The target was a bacterial ubiquitin Mut7-C domain-containing protein. Its site combined a largely hydrophobic strand surface with adjoining loops and a short helical stretch.

Target sequence: MALPKKSQRTQSMIVEIKISFPLRQYIPSSVRRLEGGKWDIPKGTKVLKMVEMLGLTEEKSKSLLLLVNGHHVDRERVLDDGDCLHVFPLISGG

Starting minibinder, 65 residues: PRERLTEEDARDQRIGYRYYARQGEAPAKEYFREIVREFPEFAEVVRAMDGEEGRELRRLLRELQ

Backbone model:
């Protein structure tokens, strides 16, 4: 058994995650180090994965506005190196 | 009690505003009315901001009449 498993050369990228202040109360305390910071994540990571890493549930994610570099995206958007993901509350009409 | 709002927090709201502005002026104003209603301290942070970003946000808040 000579499988060297310590060198995983999965390519990664840097993205910035910005959580709008009205949403902070819903982020688990175990994830606080991610607020406003940069993430080193695998290439190919989708916005949905980031939402999950922030602890936002499926129910909560239906009420989110997701912008990458200022443009609306759906949760299946694949993030690119240097992207900035903003997460805002979705204002649904009254 | 909530964490205190910072100037960076207020600055980021311009990004959400721009999204709603592309949907029309009424949705953009509704966005900021909701923010101010839910977080009245937001107006205080904006009042204290320096520079063009502060002036832009203060103008937007004045237009919520």
């Amino acid at each position: 058994m000579a499988l060297p498993k310590k060198s995983q050369r999965t390519q990664s990228m840097i993205v910035e995650i910005k959580i709008s202040f009205p949403l902070r109360q819903y982020i688990p305390s175990s994830v606080r180090r991610l607020e406003g910071g940069k993430w080193d994540i695998p290439k190919g990571t989708k916005v949905l994965k980031m939402v999950e890493m922030l602890g936002l549930t499926e129910e909560k994610s239906k009420s989110l506005l997701l912008l990458v570099n200022g443009h609306h995206v759906d949760r299946e958007r694949v993030l690119d190196d240097g992207d900035c993901l903003h997460v805002f509350p979705l204002i649904s009409g009254g | 009690p909530r964490e205190r709002l910072t100037e960076e927090d207020a600055r980021d709201q311009r990004i959400g505003y721009r999204y709603y502005a592309r949907q029309g002026e009424a949705p953009a104003k509704e966005y900021f009315r909701e923010i101010v209603r839910e977080f009245p301290e937001f107006a205080e942070v904006v009042r204290a901001m320096d520079g063009e970003e502060g002036r832009e946000l203060r103008r937007l808040l004045r237009e919520l009449q």

The binder's first helix lay across target Leu65, Leu67, His86 and Phe88, while several of its side chains gathered around target Phe21 and Ile91. All structures and changes in binding described here were computed, not measured. Each mutant was made from the baseline, the best binder up to that point.

## Positions 9 and 34

Asp9Ser/Glu34Phe scored far below the starting design. Asp9 had rested against target Phe21 and formed a salt bridge with Arg24, while binder Glu34 touched target Ile91. Losing the charge pair may have hurt, but the mutant could not be placed reliably on the target.

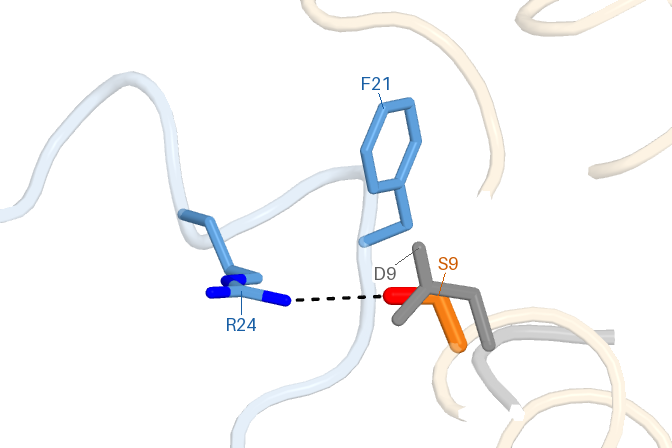
Asp9Ser beside target Phe21 and Arg24, with the old side chain gray, the new one orange and target residues blue. Dashes in these pictures mark polar contacts in a single prediction; the text follows the consensus of the predictions, so the two can differ.

## Positions 5 and 15

Leu5Met/Ile15Tyr left computed binding about level, and the baseline stood. Methionine preserved the contact with target Phe21. Tyrosine reached beyond target His86 and Phe88 to Leu67 and Gly70, but binder Tyr19 lost target Leu67, and binder Gln13 lost target Ser20 and Phe21. The gains and losses may have cancelled.

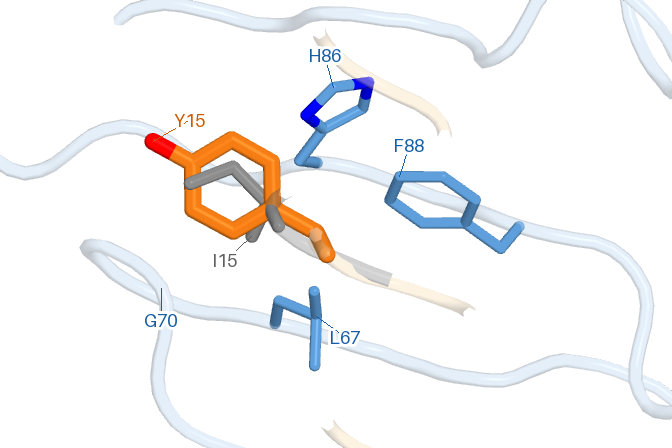
Ile15Tyr with target Leu67, Gly70, His86 and Phe88.

## Positions 12 and 31

With Asp12Ile/Tyr31Phe, computed binding went up, giving a new baseline. Aspartate had only grazed the target, whereas isoleucine packed against its Lys18 and Phe88. Phe31 kept the contact with target Ile91 and added Phe88. Both substitutions brought nonpolar surface to the same aromatic ring, a plausible source of their joint gain.

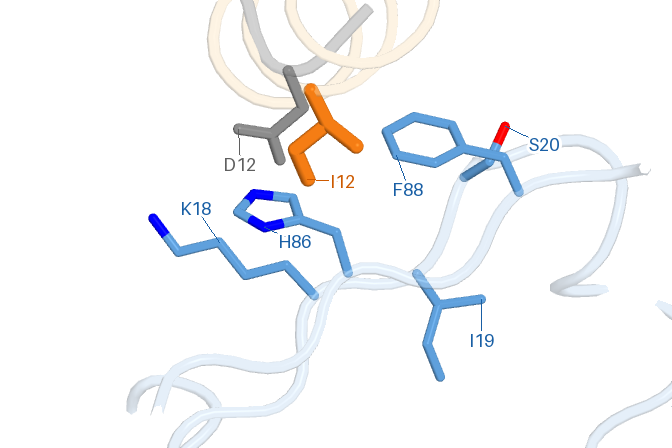
Asp12Ile with target Lys18, His86 and Phe88.

## Positions 4 and 13

Arg4Lys/Gln13Leu scored far below the baseline, and no trustworthy docking emerged. Arg4 had merely brushed target Arg24, but Gln13 had touched target Phe21 and hydrogen-bonded to Ser20. Leucine's side chain cannot make that bond, which made it the likelier cause.

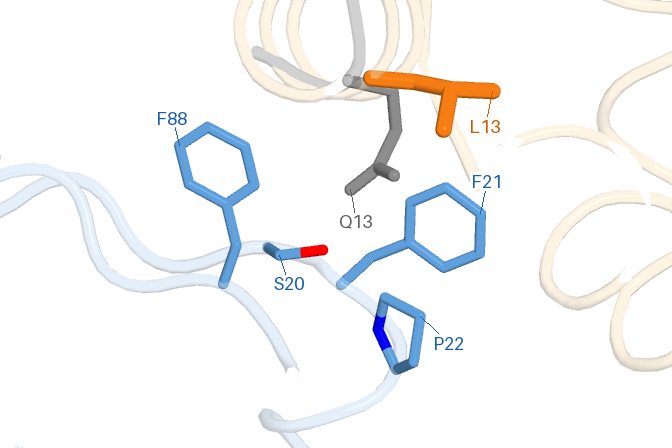
Gln13Leu, laid onto the earlier design's pose, with target Ser20 and Phe21.

## Positions 34 and 48

Glu34Arg/Ala48Arg scored above the baseline and replaced it. Glu34 by then had no persistent partner, and arginine only skimmed target Pro89. Position 48 made no lasting contact before or after, and binder Gln13, Ile35 and Phe42 all lost their packing against target Phe21. The contacts did not explain the gain.

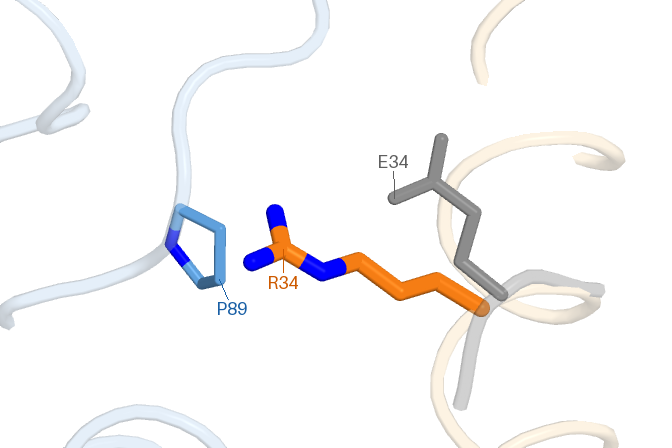
Glu34Arg beside target Pro89.

## Positions 5 and 13

Computed binding rose with Leu5Met/Gln13Glu, and both substitutions were carried forward. Methionine, like leucine, lay against target Phe21, now joined by binder Glu3. Glu13 kept the hydrogen bond to target Ser20, packed against it, and added a bond to the Phe21 backbone. A carboxylate can accept hydrogen bonds at both oxygens, which probably suited this spot, although its contribution was not isolated.

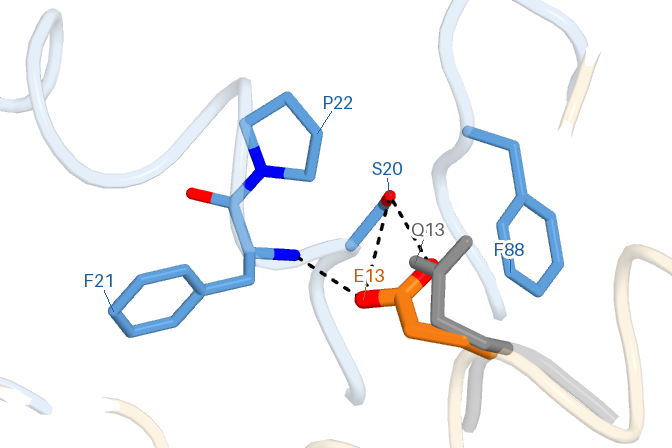
Gln13Glu with target Ser20, Phe21 and Pro22.

## Positions 9 and 38

Asp9Glu/Glu38Pro sent computed binding sharply down. The longer acid retained the salt bridge to target Arg24 but packed against that arginine instead of Phe21. Proline gave up a faint contact with target Pro22 and, lacking a backbone amide hydrogen, may have disturbed the binder's second helix.

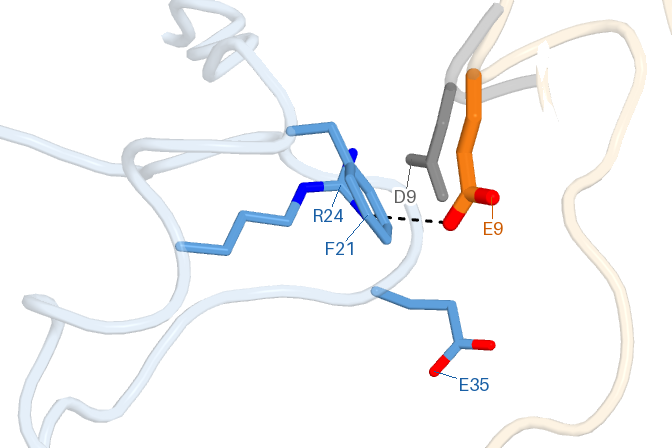
Asp9Glu with target Phe21, Arg24 and Glu35.

## Positions 30 and 38

Glu30Asp/Glu38Gln scored about the same as the baseline and was not kept. The shorter Asp30 no longer reached target Ile91, and position 38 remained peripheral, near target Pro22. Elsewhere, binder Glu3 gained a salt bridge to target Arg32, and binder Arg22 a hydrogen bond to the backbone of target Gly70, perhaps compensating.

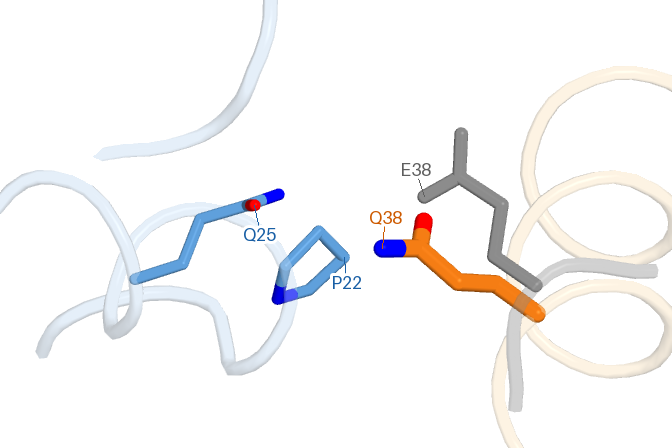
Glu38Gln near target Pro22 and Gln25.

## Positions 5 and 20

Met5Phe/Tyr20Glu fell far below the baseline. Phenylalanine still met target Phe21, so suspicion fell on position 20. Tyrosine there had packed against target Leu65 and Ile91 while hydrogen-bonding to the backbone of Pro89 and Ile91. Glutamate lost both bonds and most of the packing, leaving a charge beside hydrophobic side chains.

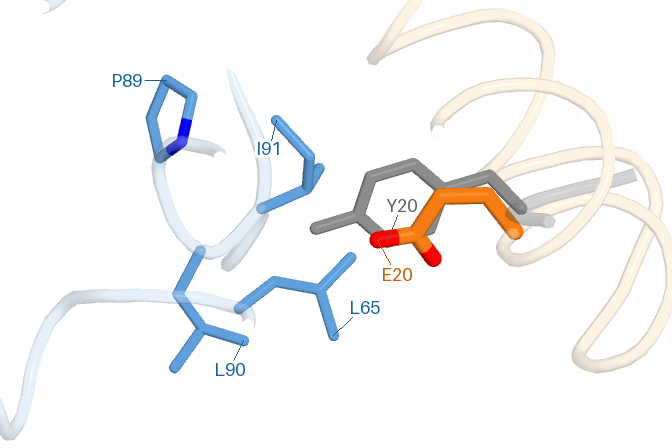
Tyr20Glu with target Leu65, Pro89 and Ile91.

## Positions 3 and 13

Computed binding went down with Glu3Ser/Glu13Phe. Serine lost the salt bridge to target Arg24 and scarcely reached Phe21. Phe13 packed against target Phe21 and Pro22 but gave up both of glutamate's hydrogen bonds, and binder Tyr20 lost its bond to target Pro89. The new packing apparently could not repay those polar losses.

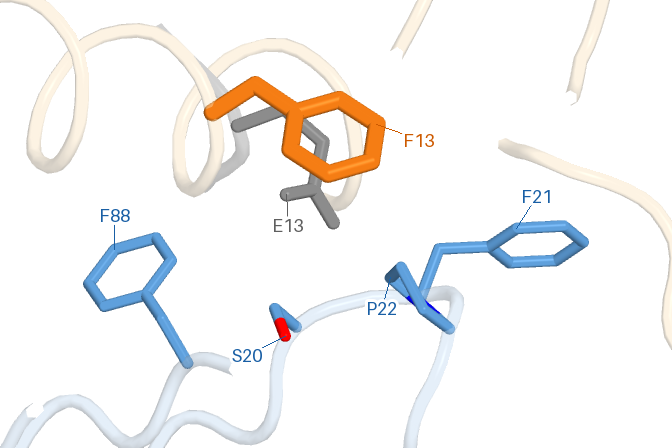
Glu13Phe with target Ser20, Phe21 and Pro22.

## Positions 13 and 30

Glu13Gln/Glu30Ser scored far below the baseline. Glutamine still hydrogen-bonded to target Ser20, but lost the packing there and the bond to the Phe21 backbone. This fitted a preference for a carboxylate, though the small Ser30 also surrendered most of the contact with target Ile91.

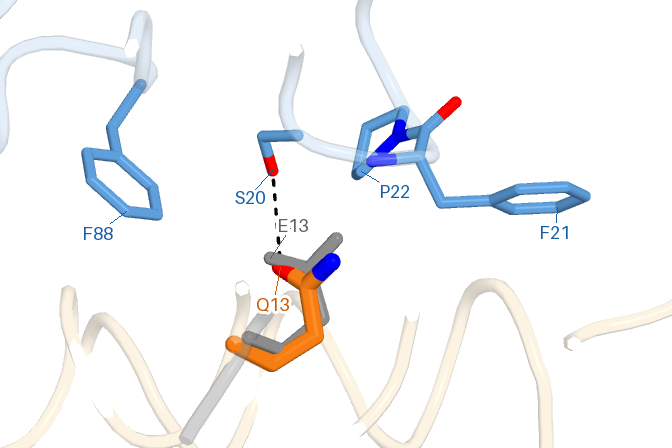
Glu13Gln with target Ser20, Phe21 and Pro22.

## Positions 12 and 13

Ile12Leu/Glu13Gln brought a large drop in computed binding. Leucine touched more of the target than isoleucine had, adding Ile19 and His86 to Lys18 and Phe88. However, Gln13 again kept only the bond to target Ser20, and binder Glu3 slipped off target Phe21. The shared glutamine was a likely contributor in this mutant and the previous one.

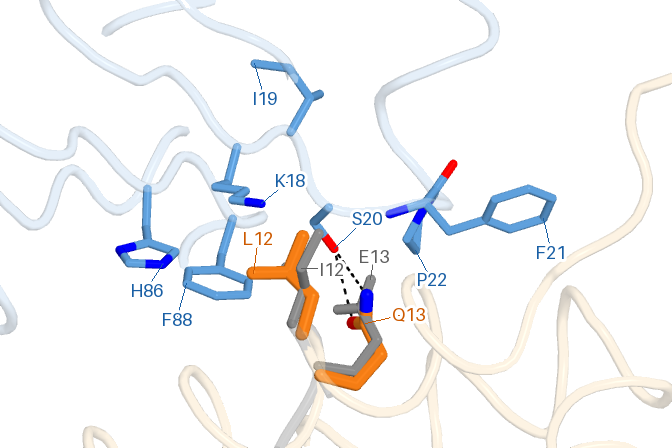
Ile12Leu/Glu13Gln with target Lys18, Ile19, Ser20, Phe21, His86 and Phe88.

## Positions 13 and 31

Glu13Asp/Phe31Arg scored far below the baseline. Aspartate reproduced glutamate's contacts, which pointed toward position 31. Phenylalanine had been nestled against target Phe88, Pro89 and Ile91, a nonpolar patch that the charged arginine hardly engaged. Binder Tyr19 also lost target His72, and binder Tyr20 its bond to the backbone of target Ile91.

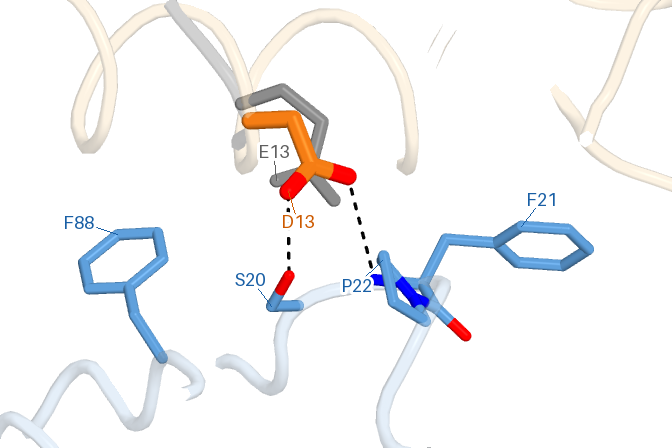
Glu13Asp with target Ser20, Phe21 and Pro22.

## Positions 4 and 8

Arg4Gln/Glu8Ala lowered computed binding. Position 4 only brushed target Phe21 with either side chain, and alanine removed a marginal contact with target Lys18. Weaker electrostatic attraction to that lysine was possible, but such slight contacts offered no firm explanation.

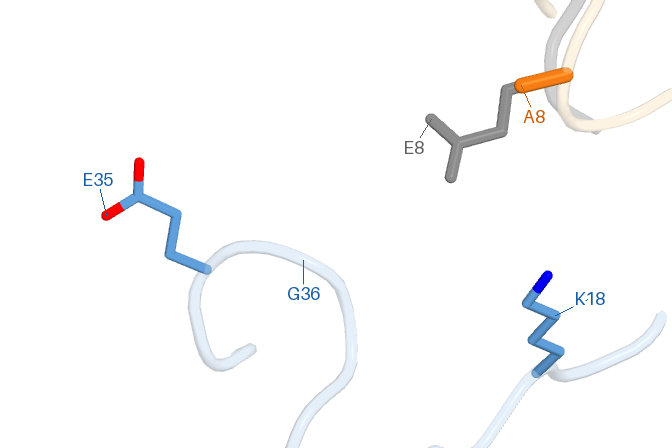
Glu8Ala near target Lys18, Glu35 and Gly36.

## Positions 8 and 19

For Glu8Lys/Tyr19Leu, computed binding went down steeply. Lys8 lost the light contact with target Lys18, which it may have repelled. Leu19 retained target Leu65 and Leu67 but exchanged His72 for Phe88, perhaps covering the strands less well than the long, flat tyrosine had.

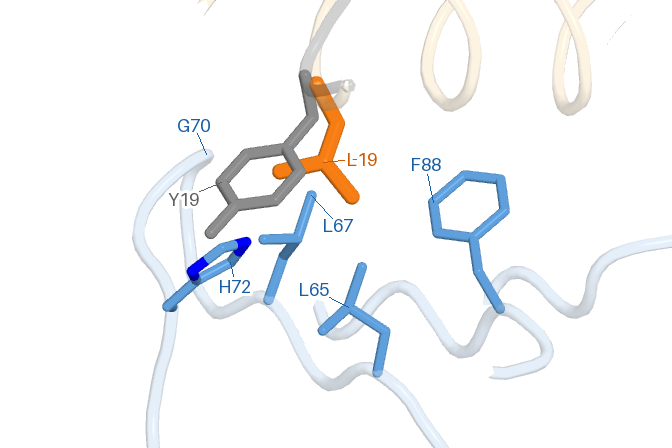
Tyr19Leu with target Leu65, Leu67, His72 and Phe88.

## Positions 9 and 12

Asp9Glu/Ile12Glu landed far below the baseline. This time Glu9 kept the contacts with both target Phe21 and Arg24. Glu12 traded packing against target Lys18 and Phe88 for a hydrogen bond to His86, probably a poor return for putting a charge against an aromatic surface. Binder Glu3 and Phe39 also lost target Phe21 and Pro22, respectively.

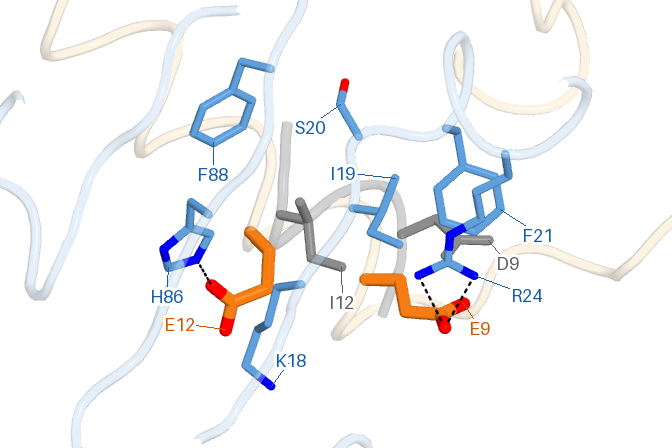
Asp9Glu/Ile12Glu with target Lys18, Phe21, Arg24, His86 and Phe88.

## Positions 13 and 30 again

Glu13Val/Glu30Arg scored far below the baseline, with no dependable model of the complex. Valine could not have supplied glutamate's hydrogen bonds to target Ser20 and Phe21, but the charge reversal beside target Ile91 may also have mattered.

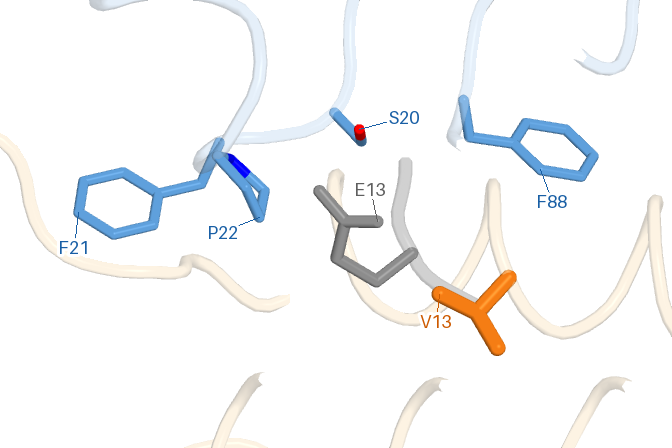
Glu13Val with target Ser20, Phe21 and Pro22.

## The resulting design

The best design was Leu5Met/Asp12Ile/Gln13Glu/Tyr31Phe/Glu34Arg/Ala48Arg. It scored far above the start, with a confidently predicted interface.

Final sequence: PRERMTEEDARIERIGYRYYARQGEAPAKEFFRRIVREFPEFAEVVRRMDGEEGRELRRLLRELQ

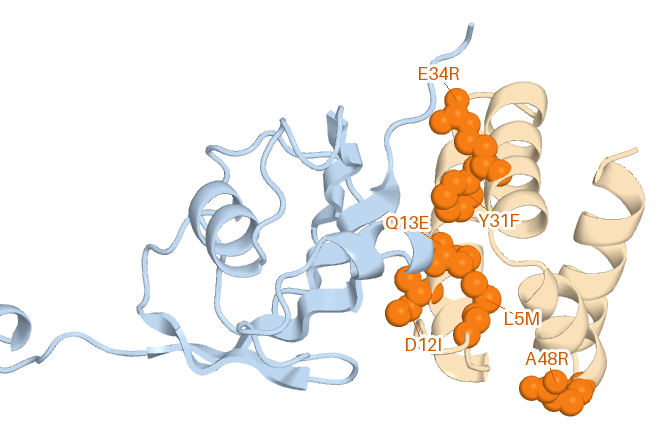
The final complex, with the target pale blue, the binder pale orange and side chains that differ from the start as orange spheres.

The predictions favored nonpolar cover for target Phe88 and its neighbors, supplied by binder Ile12, Ile15 and Phe31. Alongside these, binder Tyr19 spanned target Leu65, Leu67 and His72, and binder Tyr20 combined ring packing with hydrogen bonds to the backbone of target Pro89 and Ile91. The long side chains of binder Glu30 and Arg34 also lay against target Ile91 in the final model.

Around target Phe21 and Pro22, the favored arrangement mixed hydrophobic packing from binder Met5, Ile35 and Phe39 with well-placed acids. Binder Glu3 and Asp9 paired with target Arg24, and binder Glu13 hydrogen-bonded to target Ser20 and the Phe21 backbone.

Because substitutions came in pairs, individual preferences remained inferences. Still, the predictions argued against charged residues at binder positions 12, 20 and 31, hydrophobic residues or glutamine at 13, and replacing Glu8, Asp9 or Tyr19.